Designing a minibinder against peptide methionine sulfoxide reductase MsrA

Target, MsrA: MTLTQTQIREYDRRAMDTAETATATFGIGCFWGPDAQFGAIDGVVRTRVGYAGGTTLDPTYHDLGDHTEVVQVEFDPDTVTYRDLLSRIFNSHNPQHQTRTTQYQNIVFAGTEDQRAVLDEFLSTRGLTADGIGTRIEQLSRFYPAEEYHQKYKLRSVSSFMDAFAAAGYGDDELRESPIAAKLNGYAAGHDVAVAEDLSAPDRGTA

Starting minibinder: MIIEVDKKVTMEEVIDAVLEGYTSHLPHKKPGSKFFQVYDEEGNEYFVLVEEDEEGIYVDVWDANGKELKVLEFRK

Backbone model:
Amino acid sequence: MTLTQTQIREYDRRAMDTAETATATFGIGCFWGPDAQFGAIDGVVRTRVGYAGGTTLDPTYHDLGDHTEVVQVEFDPDTVTYRDLLSRIFNSHNPQHQTRTTQYQNIVFAGTEDQRAVLDEFLSTRGLTADGIGTRIEQLSRFYPAEEYHQKYKLRSVSSFMDAFAAAGYGDDELRESPIAAKLNGYAAGHDVAVAEDLSAPDRGTA
Amino acid sequence: MIIEVDKKVTMEEVIDAVLEGYTSHLPHKKPGSKFFQVYDEEGNEYFVLVEEDEEGIYVDVWDANGKELKVLEFRK
Repeated sequence: MTLTQTQIREYDRRAMDTAETATATFGIGCFWGPDAQFGAIDGVVRTRVGYAGGTTLDPTYHDLGDHTEVVQVEFDPDTVTYRDLLSRIFNSHNPQHQTRTTQYQNIVFAGTEDQRAVLDEFLSTRGLTADGIGTRIEQLSRFYPAEEYHQKYKLRSVSSFMDAFAAAGYGDDELRESPIAAKLNGYAAGHDVAVAEDLSAPDRGTA
Repeated sequence: MIIEVDKKVTMEEVIDAVLEGYTSHLPHKKPGSKFFQVYDEEGNEYFVLVEEDEEGIYVDVWDANGKELKVLEFRK
């Protein structure tokens, strides 16, 4: 598969035309896998990995305090719903269990009253309540982006893709925020993504 | 699942036993490591967390997508 800087720029330009997006923030263990899984979902515009749910300021990977590893998913609600995202979150862990190490705990942040109402109804239809499960349900106070090497971790292992992003002028901030990087991170992790069909066009015949 | 064990069972013994359930090619372990990235013969990726306190040794396992697969507790 050959990725070009024109394909990167054009995809991201079109994705930025999405007028209204919503955000879901959650943790379900190490954030590398969920970053790729959720990035691959049709209607997800961006992902970011980071730290949240604690009280200490300016956490880093090596000085995390009481924060949890989380993924922040920016999505187009006309294409994928918050309820669809909740289904994936709760299919990825046993809500009756909680990891002891805060860094890897299961947590869902309801960012708005509407999201909390959807979450409460979602749990109720599964015979669960927010008070009755091990999954932490909290209001997000602050999201701290993780270090650049954590962003799009699977994608960063594909040198040809990373070369194309560099040729497109993308630094670490641009890569974190890139809609096509979210899809290609999912592709690198083995998920099906629509953009990969466009990238499967015949090679230019390079050596 | 809760498993009662002798207080002499070590972190290293639990780590080795759990990792052998997921790969025949045990990774090189730095002393004190608690979090492991391993691959089975088919190339499937797993993450394993093993931690200890005064009451026991605790194991969490995830697949490459972040899906929780197994939780074990070895009580001392």

All structures and binding effects described here are computed predictions, not measurements.

Q: Binder E51 lies against target R100 and hydrogen-bonds to T101. What does E51Q do?

A: The candidate ranks worse, so the starting design remains the parent sequence. No reliable pose emerges. Glutamine is similar in size but neutral, which suggests that the negative charge matters beside R100.

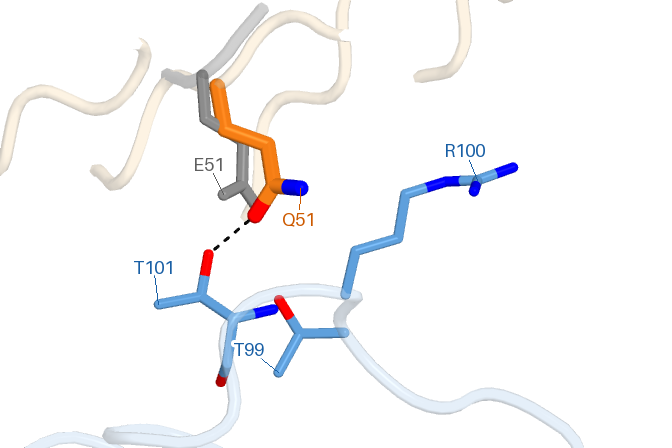
E51Q beside target T99, R100 and T101, with the old side chain gray, the new one orange and target residues blue. Throughout, dashed lines are the polar contacts of just the one model drawn; the text follows the consensus of the predictions, so the two can differ.

Q: In the binder's sheet, F35 touches target C30 and Y104, and W62 rests on target G29. How does F35M/W62R fare?

A: The modelled interaction gets stronger, and both edits enter the parent sequence. M35 stays against Y104, while R62 hydrogen-bonds to target N106 and the I28 backbone. Binder S33 and F47 gain contacts with target T101 and C30, respectively, though binder Y58 and D60 lose contacts. Arginine plausibly suits these polar partners, but neither edit can be credited alone.

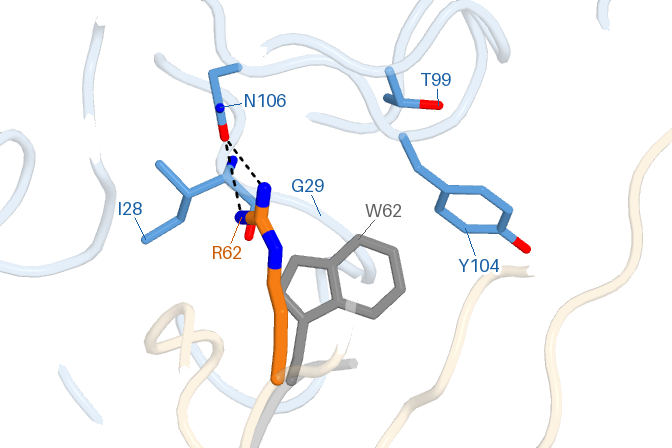
W62R with target I28, G29, T99, Y104 and N106.

Q: Binder loop residue E68 pairs backbones with target S92, touches H93, and hydrogen-bonds to H97 and the N94 backbone. What follows from E68P?

A: It ranks far worse and is dropped. Its placement is uncertain, but proline lacks both the backbone NH and the carboxylate, so it probably cannot sustain that bonding.

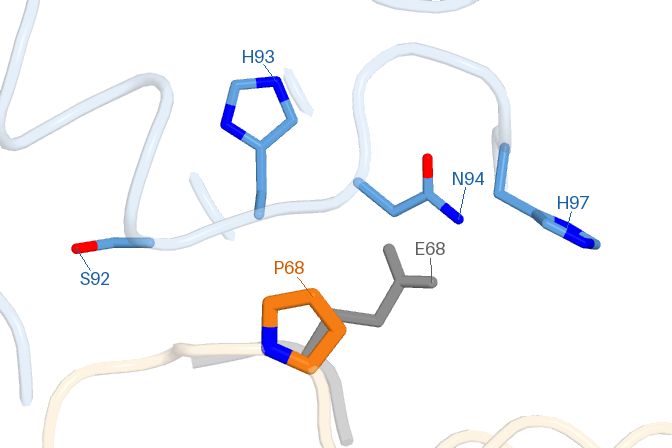
E68P with target S92, H93, N94 and H97.

Q: Along one binder strand, L49 contacts target T99, T101 and Y104, and D53 forms a salt bridge with target R100. What about L49N/D53Y?

A: The modelled interaction gets much weaker, and the parent sequence stands. N49 hydrogen-bonds to both threonines, while Y53 leans on R100 without a salt bridge. Binder S33 loses T101. The new bonds may not repay the loss of a charge pair and a hydrophobic side chain.

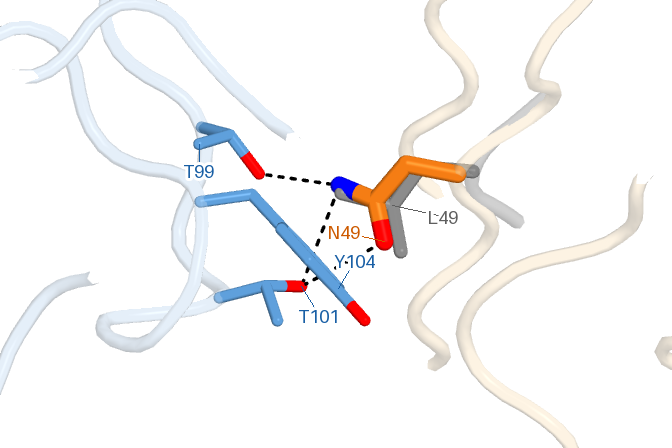
L49N with target T99, T101 and Y104.

Q: Binder strand residue S24 has no steady target contact, while loop residue N65 hydrogen-bonds to target H191 and, through its backbone, Q37. What does S24L/N65F bring?

A: This pair ranks far worse and is discarded. L24 likewise finds no lasting partner, and F65 rests against H191 without either hydrogen bond. That points toward position 65, although the edits are not separated.

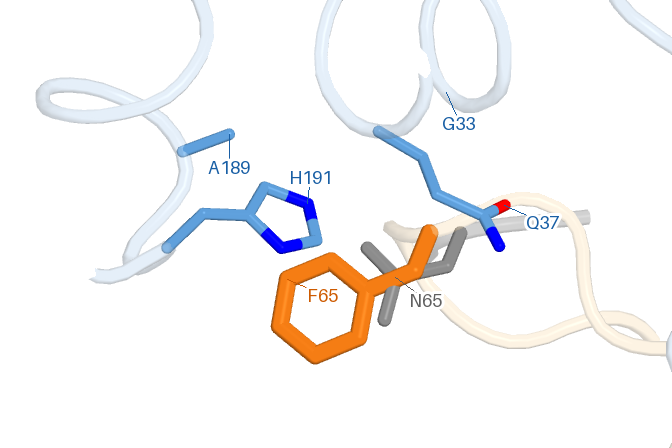
N65F with target G33, Q37, A189 and H191.

Q: Binder loop residue A64 grazes target G33, and V71, on the last strand, touches target H97. How does A64T/V71Y compare?

A: It ranks far worse, and neither edit stays. T64 only brushes target G33 and P34, while Y71 keeps H97 and adds a hydrogen bond to target R100. Nearby contacts shift, without clearly explaining the decline.

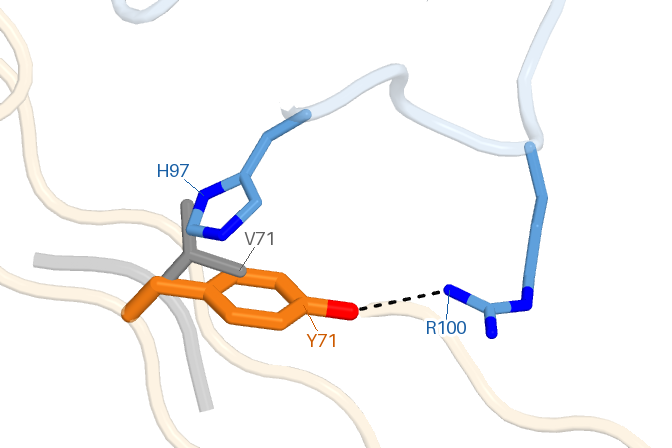
V71Y with target H97 and R100.

Q: Binder Y58, in the sheet, touches target T99, and E68 engages the target stretch from S92 to H97. What happens with Y58F/E68W?

A: A much weaker modelled interaction leaves the parent sequence unchanged. F58 shifts to target R100. W68 keeps the S92 backbone pairing and lies against target H93 and N94, but the bonds to N94 and H97 disappear. Losing the carboxylate is a plausible contributor.

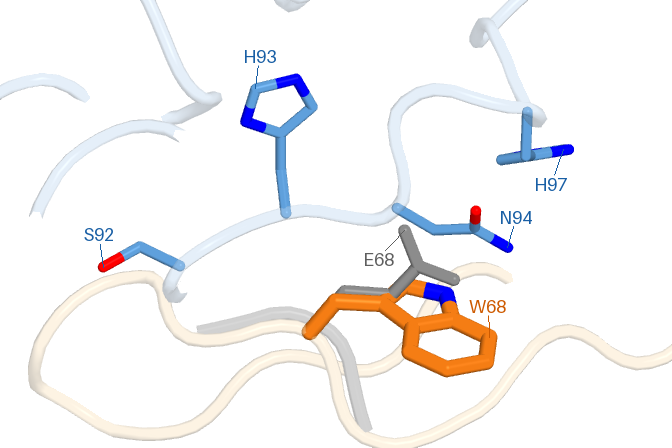
E68W with target S92, H93, N94 and H97.

Q: Binder S33 hydrogen-bonds to target T101, and M35, on the same strand, meets target Y104. Where does S33R/M35F rank?

A: Far worse than the parent sequence, which is retained. The complex cannot be modelled with confidence. Since the starting design accommodates F35, crowding by the long arginine is a reasonable but unproven explanation.

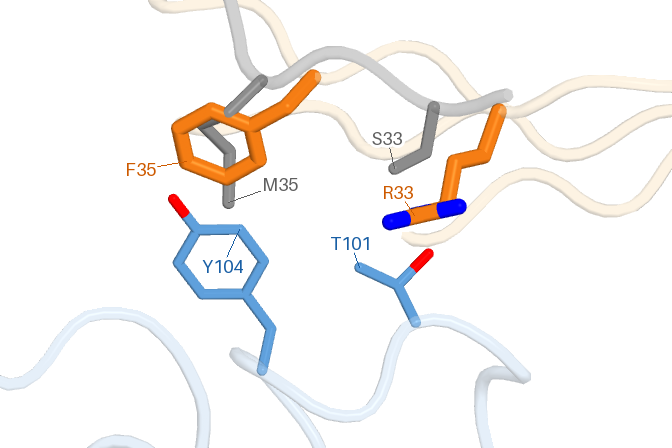
S33R/M35F with target T101 and Y104.

Q: What does N65Y alone do to the binder loop that bonds to target Q37 and H191?

A: The modelled interaction gets much weaker, and the edit is dropped. There is no dependable pose to inspect. Together with the phenylalanine candidate, this suggests that an aromatic ring is a poor substitute for the small amide.

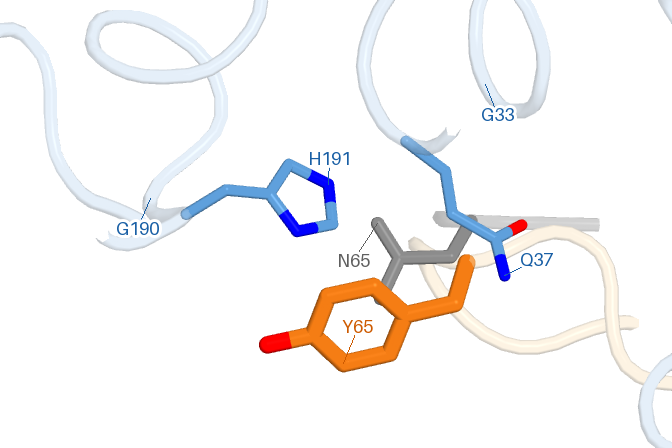
N65Y with target G33, Q37, G190 and H191.

Q: Binder A64 skims target G33, while E68 bonds to target S92, N94 and H97. What comes of A64N/E68I?

A: The candidate ranks far worse and is set aside. Its binding geometry is unresolved. Isoleucine cannot make glutamate's side-chain hydrogen bonds, though the larger residue at 64 may also contribute.

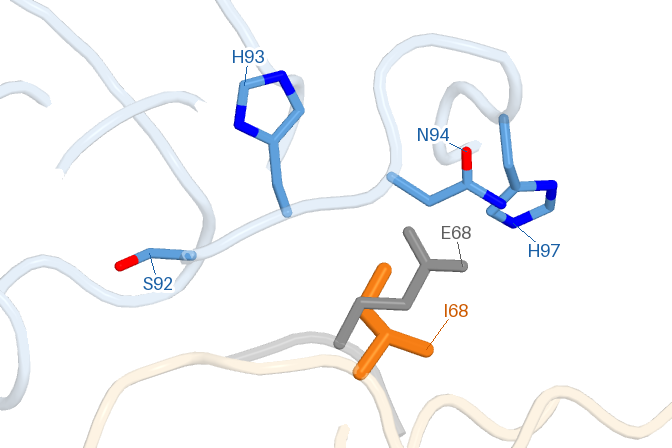
E68I with target S92, H93, N94 and H97.

Q: In the current parent sequence, binder E51 hydrogen-bonds to target T99, T101 and the backbone of R100 and T101. How does E51T perform?

A: It ranks far worse, so glutamate stays. No trustworthy pose is found. Threonine is polar, but shorter and uncharged, and probably cannot bridge from the strand to this target loop.

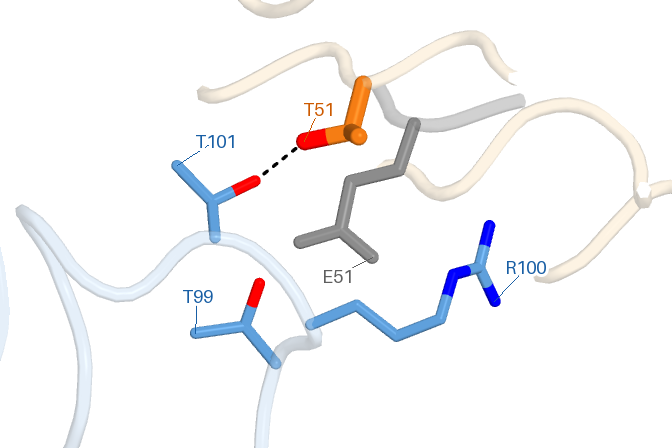
E51T with target T99, R100 and T101.

Q: And E51A, which trims the binder side chain facing target T99, R100 and T101 to a methyl group?

A: The modelled interaction is much weaker, and the edit is rejected. Placement is again uncertain. All three replacements remove the carboxylate, suggesting that this loop favors a charged hydrogen-bond acceptor.

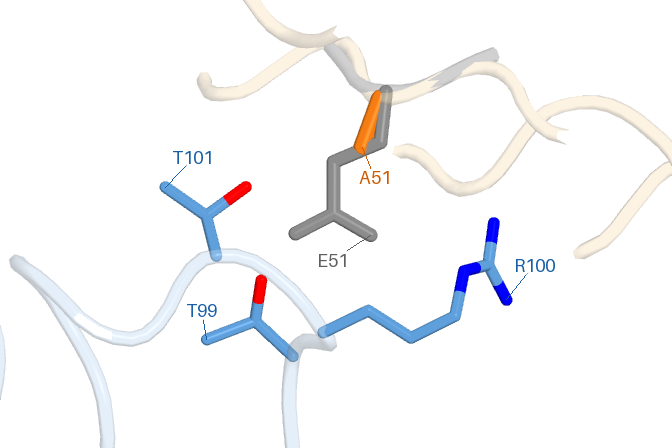
E51A laid onto the parent's pose, with target T99, R100 and T101.

Q: Binder M35 touches target Y104, and N65 bonds to target Q37 and H191. What is the effect of M35V/N65Q?

A: The pair ranks far worse and is not kept. Without a credible pose, the cause remains open: valine may fall short of Y104, or glutamine's extra carbon may misplace the amide.

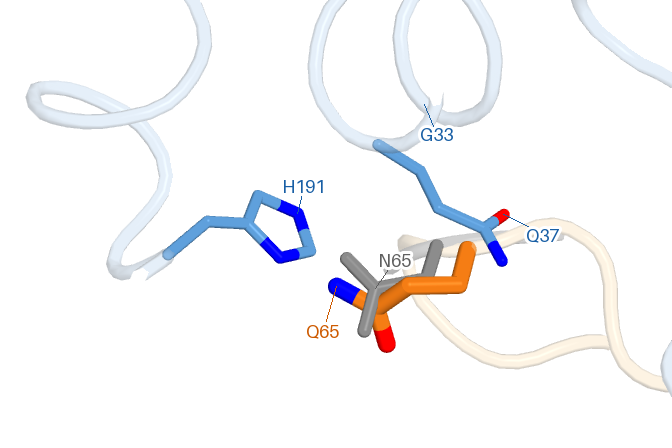
N65Q with target G33, Q37 and H191.

Q: Binder A64 makes only glancing contact with target G33. What does A64M change?

A: The modelled interaction gets much weaker, so alanine remains. M64 reaches target A189, but binder N65, K67 and E68 lose hydrogen bonds to target Q37, N91 and H97, respectively. Added bulk seems to unsettle the loop, consistent with the threonine and asparagine candidates.

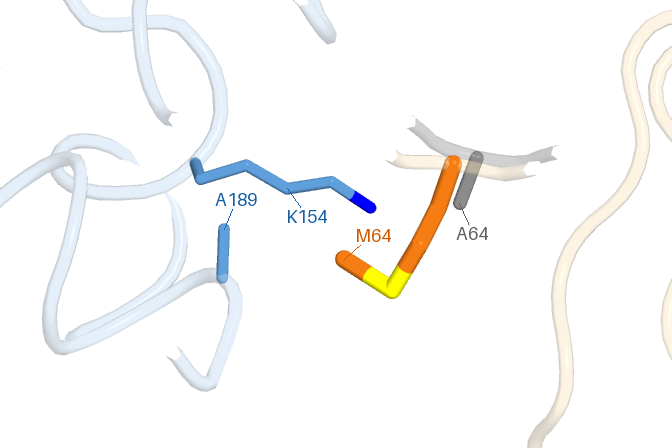
A64M with target K154 and A189.

Q: Binder E68 bonds to target S92, N94 and H97. How does E68L fare on its own?

A: It ranks far worse and is discarded. L68 preserves the S92 backbone pairing and touches H97, but makes no side-chain hydrogen bonds. Backbone pairing and packing are apparently not enough, which fits every replacement tried here.

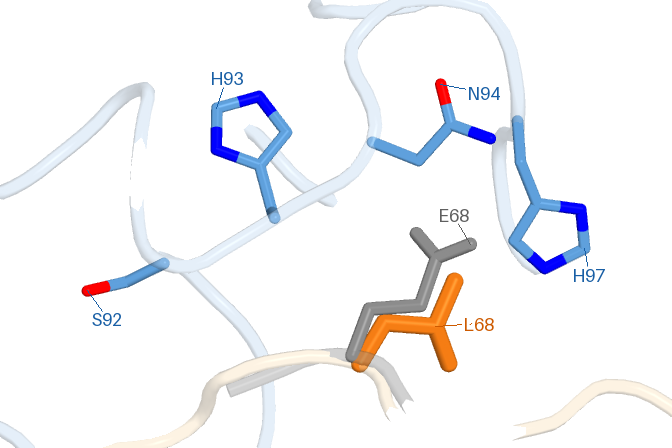
E68L with target S92, H93, N94 and H97.

Q: Binder M35 lies against target Y104, and R62 bonds to target I28 and N106. What results from M35Y/R62W?

A: The modelled interaction becomes much weaker, and the parent sequence holds. Y35 still meets Y104, while W62 contacts target G29, T99 and Y104 without arginine's hydrogen bonds. Binder S33 also loses target T101. Aromatic packing seems a poor trade for these polar contacts, though either edit could be responsible.

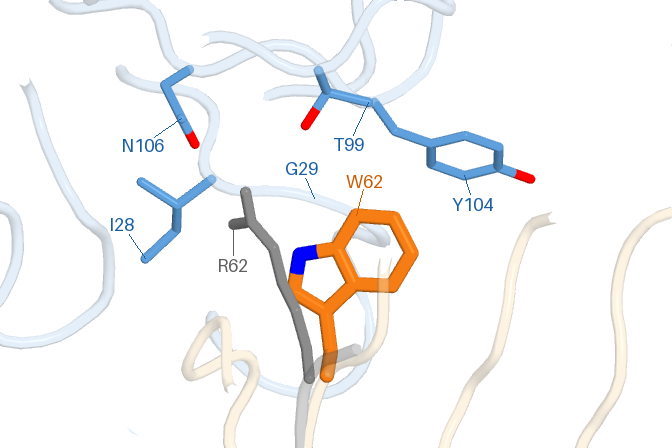
R62W with target I28, G29, T99, Y104 and N106.

Q: Binder P27, on the second strand, has no consistent contact with the target. What does P27I do?

A: The candidate ranks far better and becomes the parent sequence. I27 nestles against target W32, and its backbone hydrogen-bonds to target Y61. Neighboring binder H28 now bonds to the Y61 backbone and to target Q103. Replacing proline frees a backbone NH and probably lets this strand settle against the target, outweighing losses such as the bonds from binder E51 and E68 to target T99 and N94, respectively.

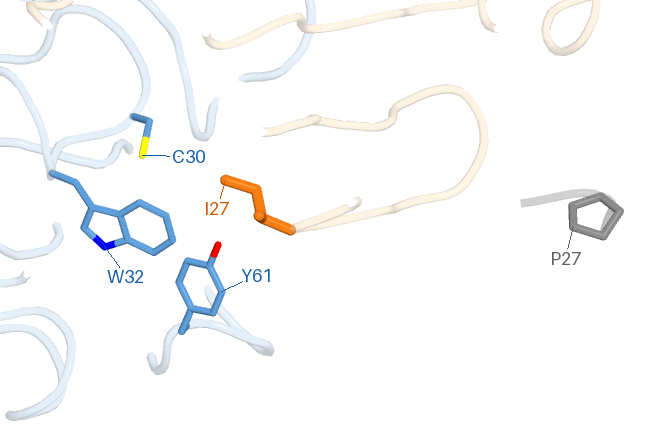
P27I, with the earlier binder laid onto the new pose, beside target C30, W32 and Y61.

The best design overall carries P27I/F35M/W62R, ranks far better than the start and has a confidently predicted interface.

Final minibinder: MIIEVDKKVTMEEVIDAVLEGYTSHLIHKKPGSKMFQVYDEEGNEYFVLVEEDEEGIYVDVRDANGKELKVLEFRK

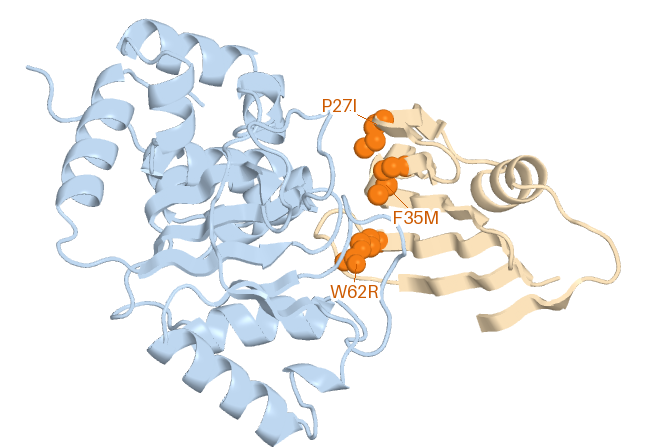
The final complex, with the target pale blue, the binder pale orange and side chains that differ from the start as orange spheres.

Against MsrA, the predictions favor hydrophobic side chains facing the target's aromatic residues: binder I27 and F47 at target W32, and binder M35 and L49 at target Y104. Position 27 also appears to benefit from a backbone free to bond with target Y61, with binder H28 alongside.

Around these, they favor closely matched polar groups. Binder E51 at the target's T99 to T101 loop and binder E68 at target H97 have the firmest support, followed by the small amide of binder N65 at target H191. Binder R62 bonds to target I28 and N106, though its benefit is seen only together with M35. The best design also keeps a small hydroxyl, binder S33, at target T101, and salt bridges from binder D53 and the untested E45 to target R100 and K154, respectively.

The predictions argue against proline at binder positions 27 and 68, removing the carboxylate at 51 or 68, enlarging A64, and placing aromatic rings at 65. In these models, a bulkier side chain that gains a contact while disrupting established hydrogen bonds is usually a poor exchange.